# Shaping a minibinder against ribonuclease VapC

The target was ribonuclease VapC.

Target sequence: MTYLLDSNVCIRLINNSSRAVTTRLAAQQPEDIYVSTITQLELYYGAYRSAQHSRNLEILQRFFSQFTIISLEPETARVAGRIRAELAAIGKPIGPNDLQIAAIAVANNLILVTHNVREFNRVNGLLLEDWDQEEA

Starting minibinder: SKEEELRELLKQFEEMEKELIELFKEVEKAEKSDDKGEEKEEEKEKIINQIEIVIIFLRWMAKRIEKLIREMQQ

This is the structural model for those sequences.
Amino acid sequence: MTYLLDSNVCIRLINNSSRAVTTRLAAQQPEDIYVSTITQLELYYGAYRSAQHSRNLEILQRFFSQFTIISLEPETARVAGRIRAELAAIGKPIGPNDLQIAAIAVANNLILVTHNVREFNRVNGLLLEDWDQEEA
Amino acid sequence: SKEEELRELLKQFEEMEKELIELFKEVEKAEKSDDKGEEKEEEKEKIINQIEIVIIFLRWMAKRIEKLIREMQQ
Repeated sequence: MTYLLDSNVCIRLINNSSRAVTTRLAAQQPEDIYVSTITQLELYYGAYRSAQHSRNLEILQRFFSQFTIISLEPETARVAGRIRAELAAIGKPIGPNDLQIAAIAVANNLILVTHNVREFNRVNGLLLEDWDQEEA
Repeated sequence: SKEEELRELLKQFEEMEKELIELFKEVEKAEKSDDKGEEKEEEKEKIINQIEIVIIFLRWMAKRIEKLIREMQQ
């Protein structure tokens, strides 16, 4: 099983603020876990806004070095365009960063790990897992 | 040789993991004996949480190195 972590899941891992998320990550193989450059953008933005720029940047660089980094490639842009059009047609658009993350997951057959299931479950062809909820 | 370098690196990560586990236990023990206030407990809890995640990533790095060594033997 190969996974793409969303930005909030990454924050929870960095802070170890969810035992469920941390436990699920520990059970995975490193080569099975991806983080997108979109997530890097969001977390670096947060670091530059913080009072502790240098410290937070160092934490992020070490964190991201643990994962395979994946970006929105030309082929993925076509998938993103389709998803955006489909959601607009039903009047339920998605945020632009979430759109790109969803497109990366769909195009690369990755399961998106997110707690924001309500936002992402509208995307056709997107597999989701919420690691903050243990299934029986 | 590259295999020997990887095995030495693996040994270093395993030693670091053991040291961090002992540090985790020491910090946890000190937290239980402190009756001085909620702010100190919260800071110690953050330290404990950070040590735990570092241990997990060291284990990941060791798994990666072990896989490389096995692939070199095939």

Nothing here was measured in an experiment; both the structures and the binding effects were computational predictions.

## The binder's two helices

Round one combined Ile53Ala and Lys67Ala in the binder's second helix. We couldn't say what either old residue touched, because the starting design had no reliable placement on the target. Predicted affinity fell. The variant couldn't be placed either, so contacts offered no explanation.

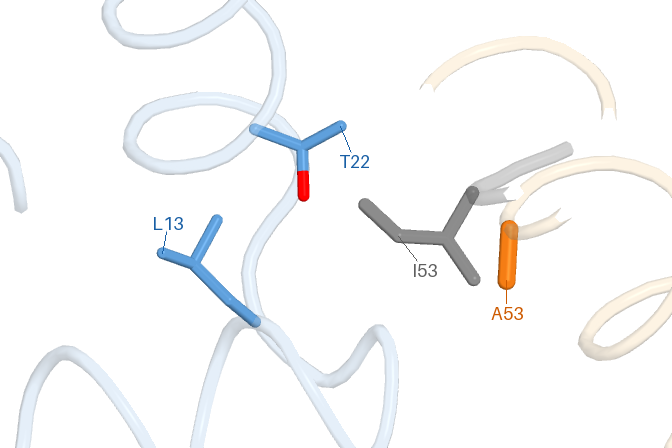
Ile53Ala beside target Leu13 and Thr22, with the old side chain gray, the new one orange and target residues blue. The close-ups each come from a single predicted structure, whose polar contacts are dashed; the text goes by what most predictions agree on, which may be fewer bonds.

Round two went back to the start and tried Ile53Val alone, with the isoleucine's partners still unknown. It was inferior by the score. The pose remained uncertain, though the result hinted that shortening this side chain was unhelpful.

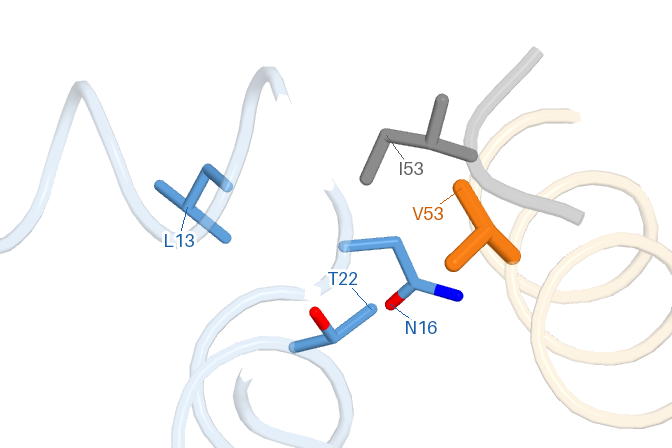
Ile53Val with target Leu13, Asn16 and Thr22.

Round three took us to the first helix for Met16Phe, again with no known contacts for the old residue. Predicted affinity rose, and this became the working design. Now we had a credible pose, with Phe16 resting against target Arg62. An aromatic ring can lie along an arginine side chain, which may have helped settle the binder.

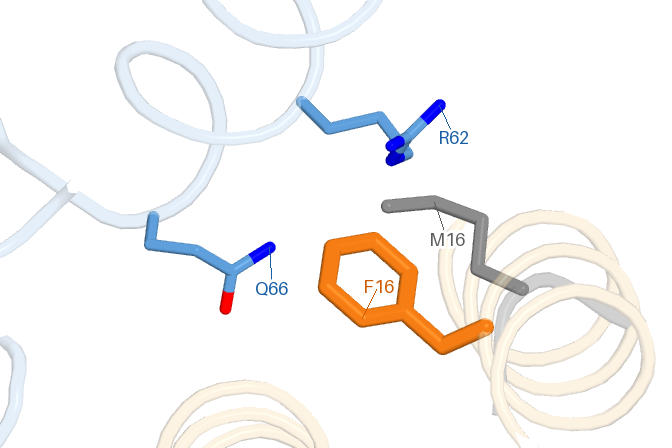
Met16Phe near target Arg62 and Gln66, with the old binder laid onto the new pose.

## Around target Leu13, Asn16 and Arg19

Round four brought Gln12Arg in the first helix, and Glu52Gln and Arg64Glu in the second. Binder Gln12 and Arg64 had hydrogen-bonded to target Gln66, Arg64 had also touched target Pro30, and Glu52 had hydrogen-bonded to target Asn16. The variant was predicted to bind far worse. It lost its defined pose, and since all three substitutions altered charge at contact sites, we couldn't single one out.

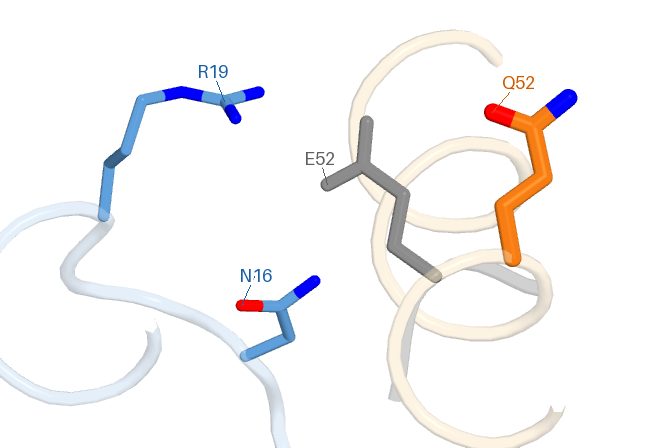
Glu52Gln near target Asn16 and Arg19, with the variant laid onto the earlier design's pose.

In round five, Asn49Ile and Ile53Leu changed two second-helix residues that had leaned on target Asn16, with Asn49 also making a backbone hydrogen bond there. The pair was superior by the score, and both joined the working design.

Ile49 now lay against target Asn16, Arg19 and Thr22, while Leu53 reached target Leu13. Binder Glu45 gained a salt bridge to target Arg19, Gln50 met target Asn16, and Ile56 met target Leu25, although Lys63 let go of target Gln28 and Arg64 of target Pro30. Better nonpolar packing probably reseated the helix, but the credit belonged to the pair.

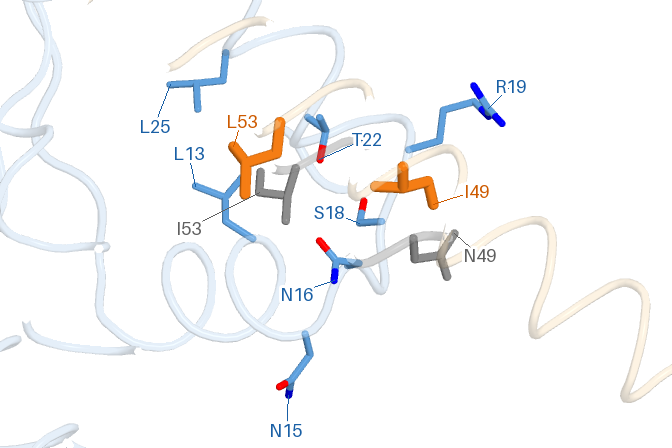
Asn49Ile and Ile53Leu among target Leu13, Asn16, Arg19, Thr22 and their neighbours.

Round six, Glu45Tyr, replaced the glutamate in that salt bridge to target Arg19. Predicted affinity fell, so the glutamate stayed. Tyrosine still touched the arginine, but a neutral ring apparently couldn't make up for an opposite charge. Farther along, binder Lys63 lost its salt bridge to target Glu31.

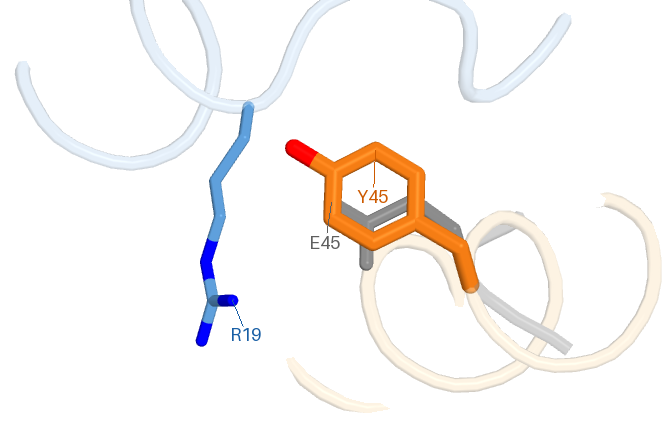
Glu45Tyr beside target Arg19.

What about Leu53Trp, at the binder's contact with target Leu13? That was round seven, and it proved far inferior by the score. No dependable pose emerged, which suggested that tryptophan was too bulky for the space.

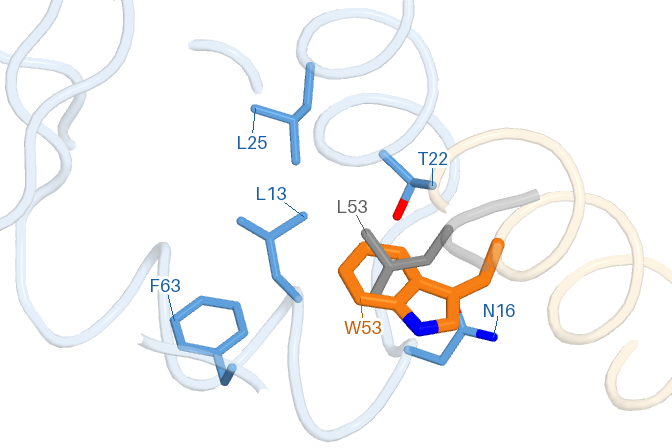
Leu53Trp with target Leu13, Asn16, Thr22, Leu25 and Phe63.

## The salt bridges and the binder's loop

Round eight paired Glu45Pro with Lys63Glu in the second helix. Glu45 had bridged to target Arg19, while Lys63 had made a hydrogen bond to target Gln29, a contact with Pro30 and a salt bridge to Glu31. Predicted affinity fell sharply, and the binder's placement became uncertain. Either substitution could have been responsible: proline removed a charge and tends to disrupt helices, while the new glutamate would have faced another acid.

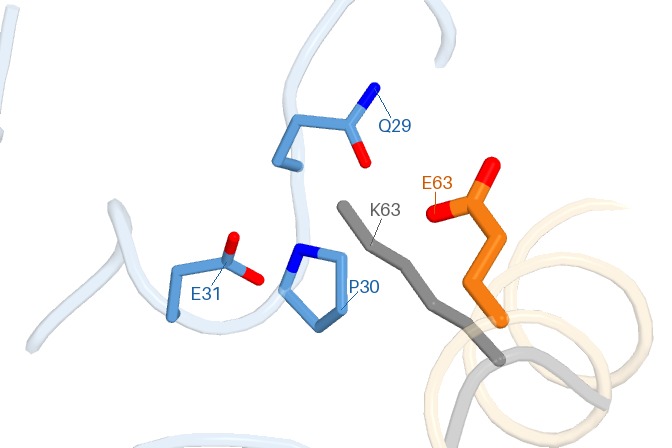
Lys63Glu near target Gln29, Pro30 and Glu31.

Round nine made Lys36Pro in the binder's loop, where the lysine had no lasting contact with the target. This variant was predicted to bind better, and it became the working design. Proline made no lasting contact either, but binder Gln12 gained a hydrogen bond to target Ser65. Perhaps a stiffer loop helped position the helices; the contacts alone didn't settle it.

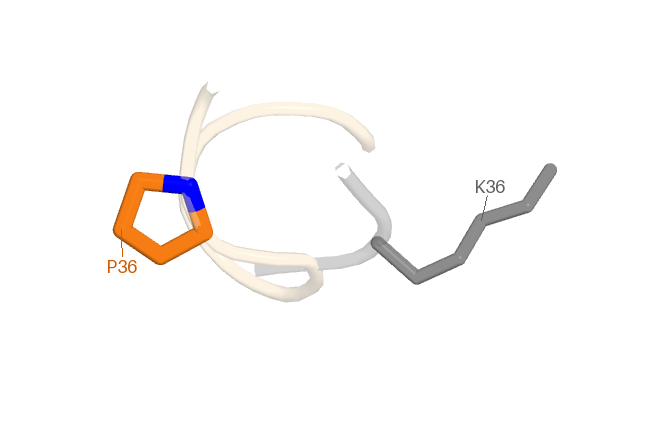
Lys36Pro, with the old binder laid onto the new pose and no target residue close enough to draw.

## From target Thr22 across to Phe63, Gln66 and Phe67

Round ten returned to the second helix with Phe57Leu, where the ring had nestled against target Phe63, Gln66 and Phe67. The result was far inferior by the score, with no trustworthy pose. Leucine is hydrophobic too, so this patch probably needed the size or flat aromatic face of phenylalanine.

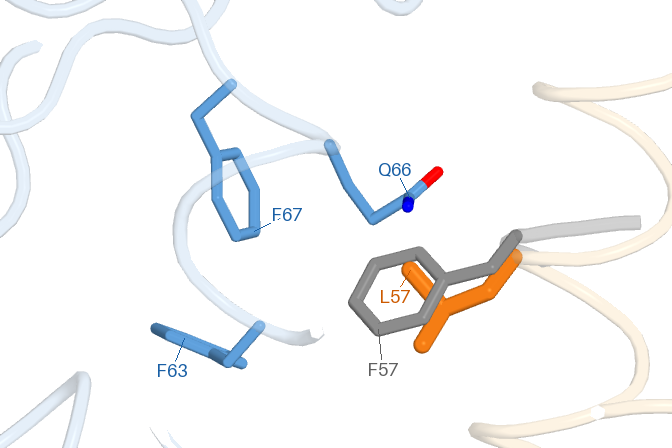
Phe57Leu with target Phe63, Gln66 and Phe67.

Ile49Tyr and Ile56Leu came together in round eleven. Ile49 had covered target Asn16, Ser18, Arg19 and Thr22, and Ile56 had touched target Thr22, Leu25 and Ala26. There was a large fall in predicted affinity.

Neither new residue reached target Thr22, and Tyr49 also missed target Ser18. Binder Phe16 picked up target Gln66, but Gln12 and Arg59 lost their hydrogen bonds, and Trp60 lost touch with target Gln29. The isoleucines seemed to fit this surface more closely, though we couldn't separate their contributions.

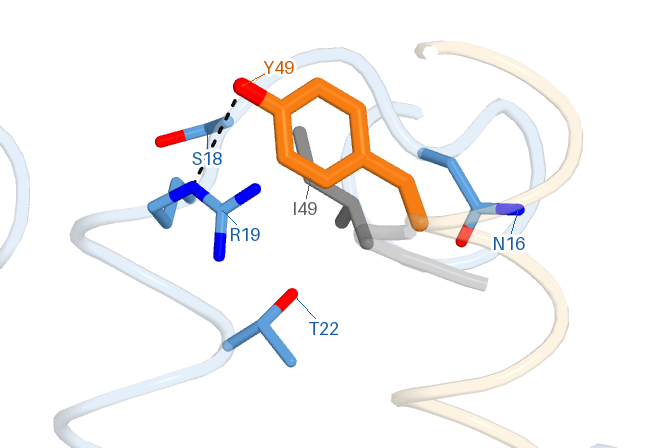
Ile49Tyr beside target Asn16, Ser18, Arg19 and Thr22.

Round twelve tried Met61Gln, at a second-helix methionine resting on target Gln66. Predicted affinity was essentially unchanged, and the methionine remained. Glutamine only grazed Gln66; meanwhile binder Phe16 gained contact with that target residue, and Gln12 lost its bond to target Ser65. Those shifts may have balanced out, or the methionine may have contributed little.

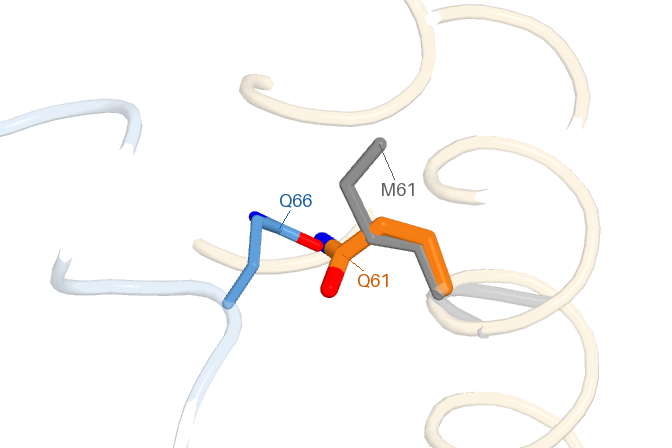
Met61Gln next to target Gln66.

Round thirteen combined Phe16Leu, Phe57Leu and Arg59Ala. Phe16 had lain against target Arg62, Phe57 against target Phe63, Gln66 and Phe67, and Arg59 had hydrogen-bonded to the backbone of target Ala26. The combination was predicted to bind much worse and couldn't be placed reliably. Phe57Leu alone had already produced such a result, so we learned little about the other two.

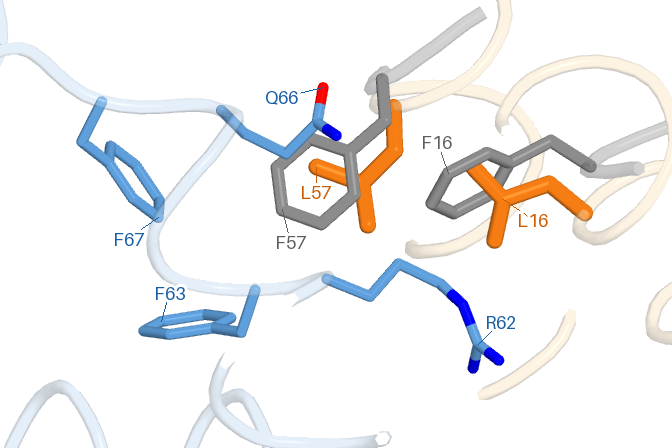
Phe57Leu and Phe16Leu with target Arg62, Phe63, Gln66 and Phe67.

In round fourteen, Leu53Phe revisited the leucine touching target Leu13. Predicted affinity fell steeply. Yet the ring touched more of the target, reaching Leu13, Leu25 and Phe63. Elsewhere, binder Gln12 lost its bond to target Ser65, and Ile49 slipped off target Ser18. As with tryptophan, extra bulk probably disturbed the overall fit.

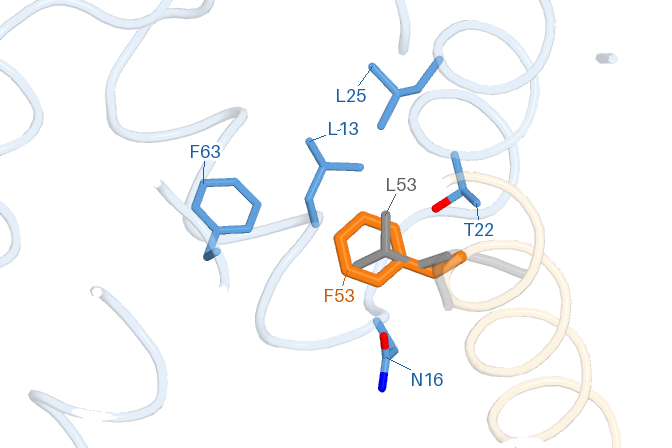
Leu53Phe among target Leu13, Asn16, Thr22, Leu25 and Phe63.

## The polar rim

Round fifteen made three substitutions along the second helix: Ile48Glu, Gln50Arg and Arg64Lys. Ile48 had no persistent partner, Gln50 had touched target Asn16, and Arg64 had lain against target Gln66, hydrogen-bonding to its side chain and backbone. The trio was superior by the score and entered the working design.

Glu48 formed another salt bridge to target Arg19, and binder Glu52 gained packing with target Thr22 and a hydrogen bond to Thr23. Arg50 still touched target Asn16 but sat near the like charge of target Arg62, while Lys64 kept only the backbone bond. The new salt bridge was a plausible benefit, but no variant isolated it.

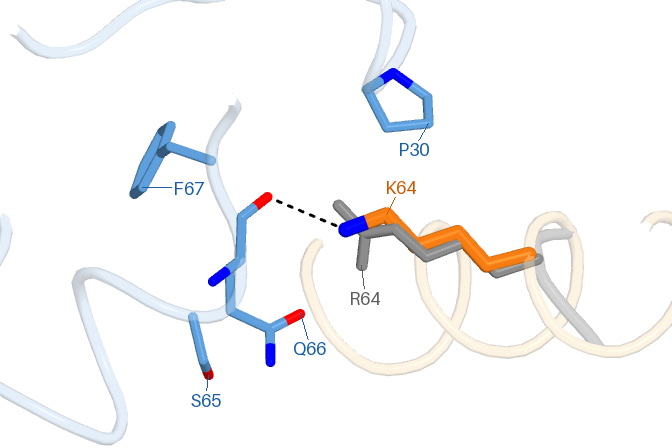
Arg64Lys near target Pro30, Ser65, Gln66 and Phe67.

Round sixteen, Glu52Leu, changed the glutamate that had just engaged target Thr22 and Thr23. The variant was predicted to bind about equally well, and the working design kept Glu52. Leucine held on to Thr22 without the hydrogen bond, suggesting that the bond added little or that nonpolar packing compensated.

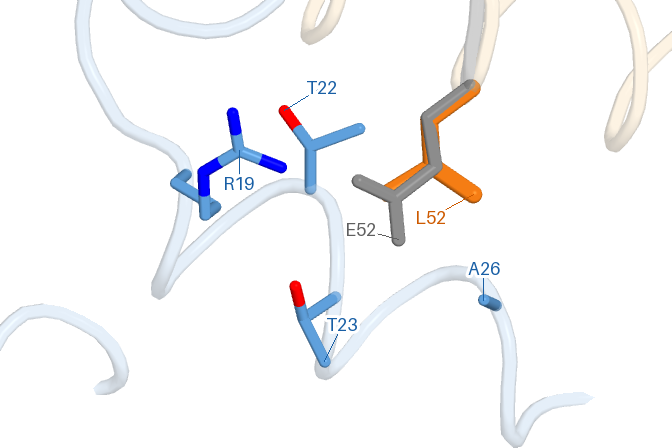
Glu52Leu with target Arg19, Thr22, Thr23 and Ala26.

## The whole interface

The best design came from round fifteen and carried Met16Phe, Lys36Pro, Ile48Glu, Asn49Ile, Gln50Arg, Ile53Leu and Arg64Lys. It was predicted to bind far better than the start, with a confidently modelled interface.

Final sequence: SKEEELRELLKQFEEFEKELIELFKEVEKAEKSDDPGEEKEEEKEKIEIRIELVIIFLRWMAKKIEKLIREMQQ

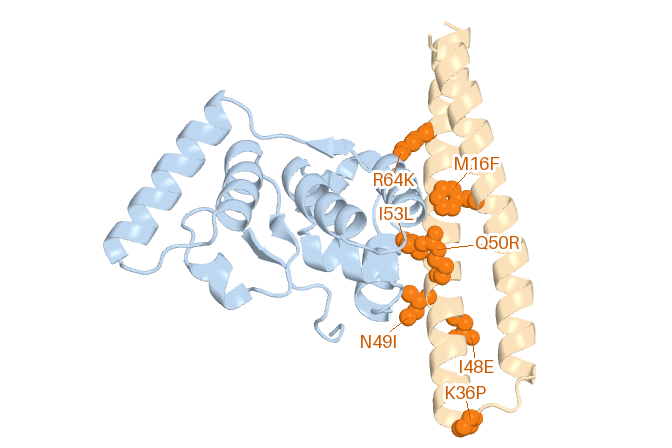
The whole final complex, with the target pale blue, the binder pale orange and side chains that differ from the start as orange spheres.

So what did this target want? The predictions favored a closely fitted hydrophobic face on the binder's second helix: isoleucines at 49 and 56 around target Thr22, a medium-sized leucine at 53 against target Leu13, and an aromatic ring at 57 against target Phe63 and Phe67. Binder Trp60 made broad contacts, including target Leu25, Ile33 and Phe67, but was never varied. Phenylalanine at 16, beside target Arg62, and proline at loop position 36 each raised predicted affinity on their own.

Around that face, the predictions favored complementary charges, with binder glutamates at 45 and 48 facing target Arg19 and lysine at 63 facing target Glu31, although only position 45 was tested alone. Binder positions 52 and 61 each tolerated the one substitution tried singly. The predictions argued against shrinking position 53 or making it aromatic, putting leucine at 57, or giving up the charge at 45.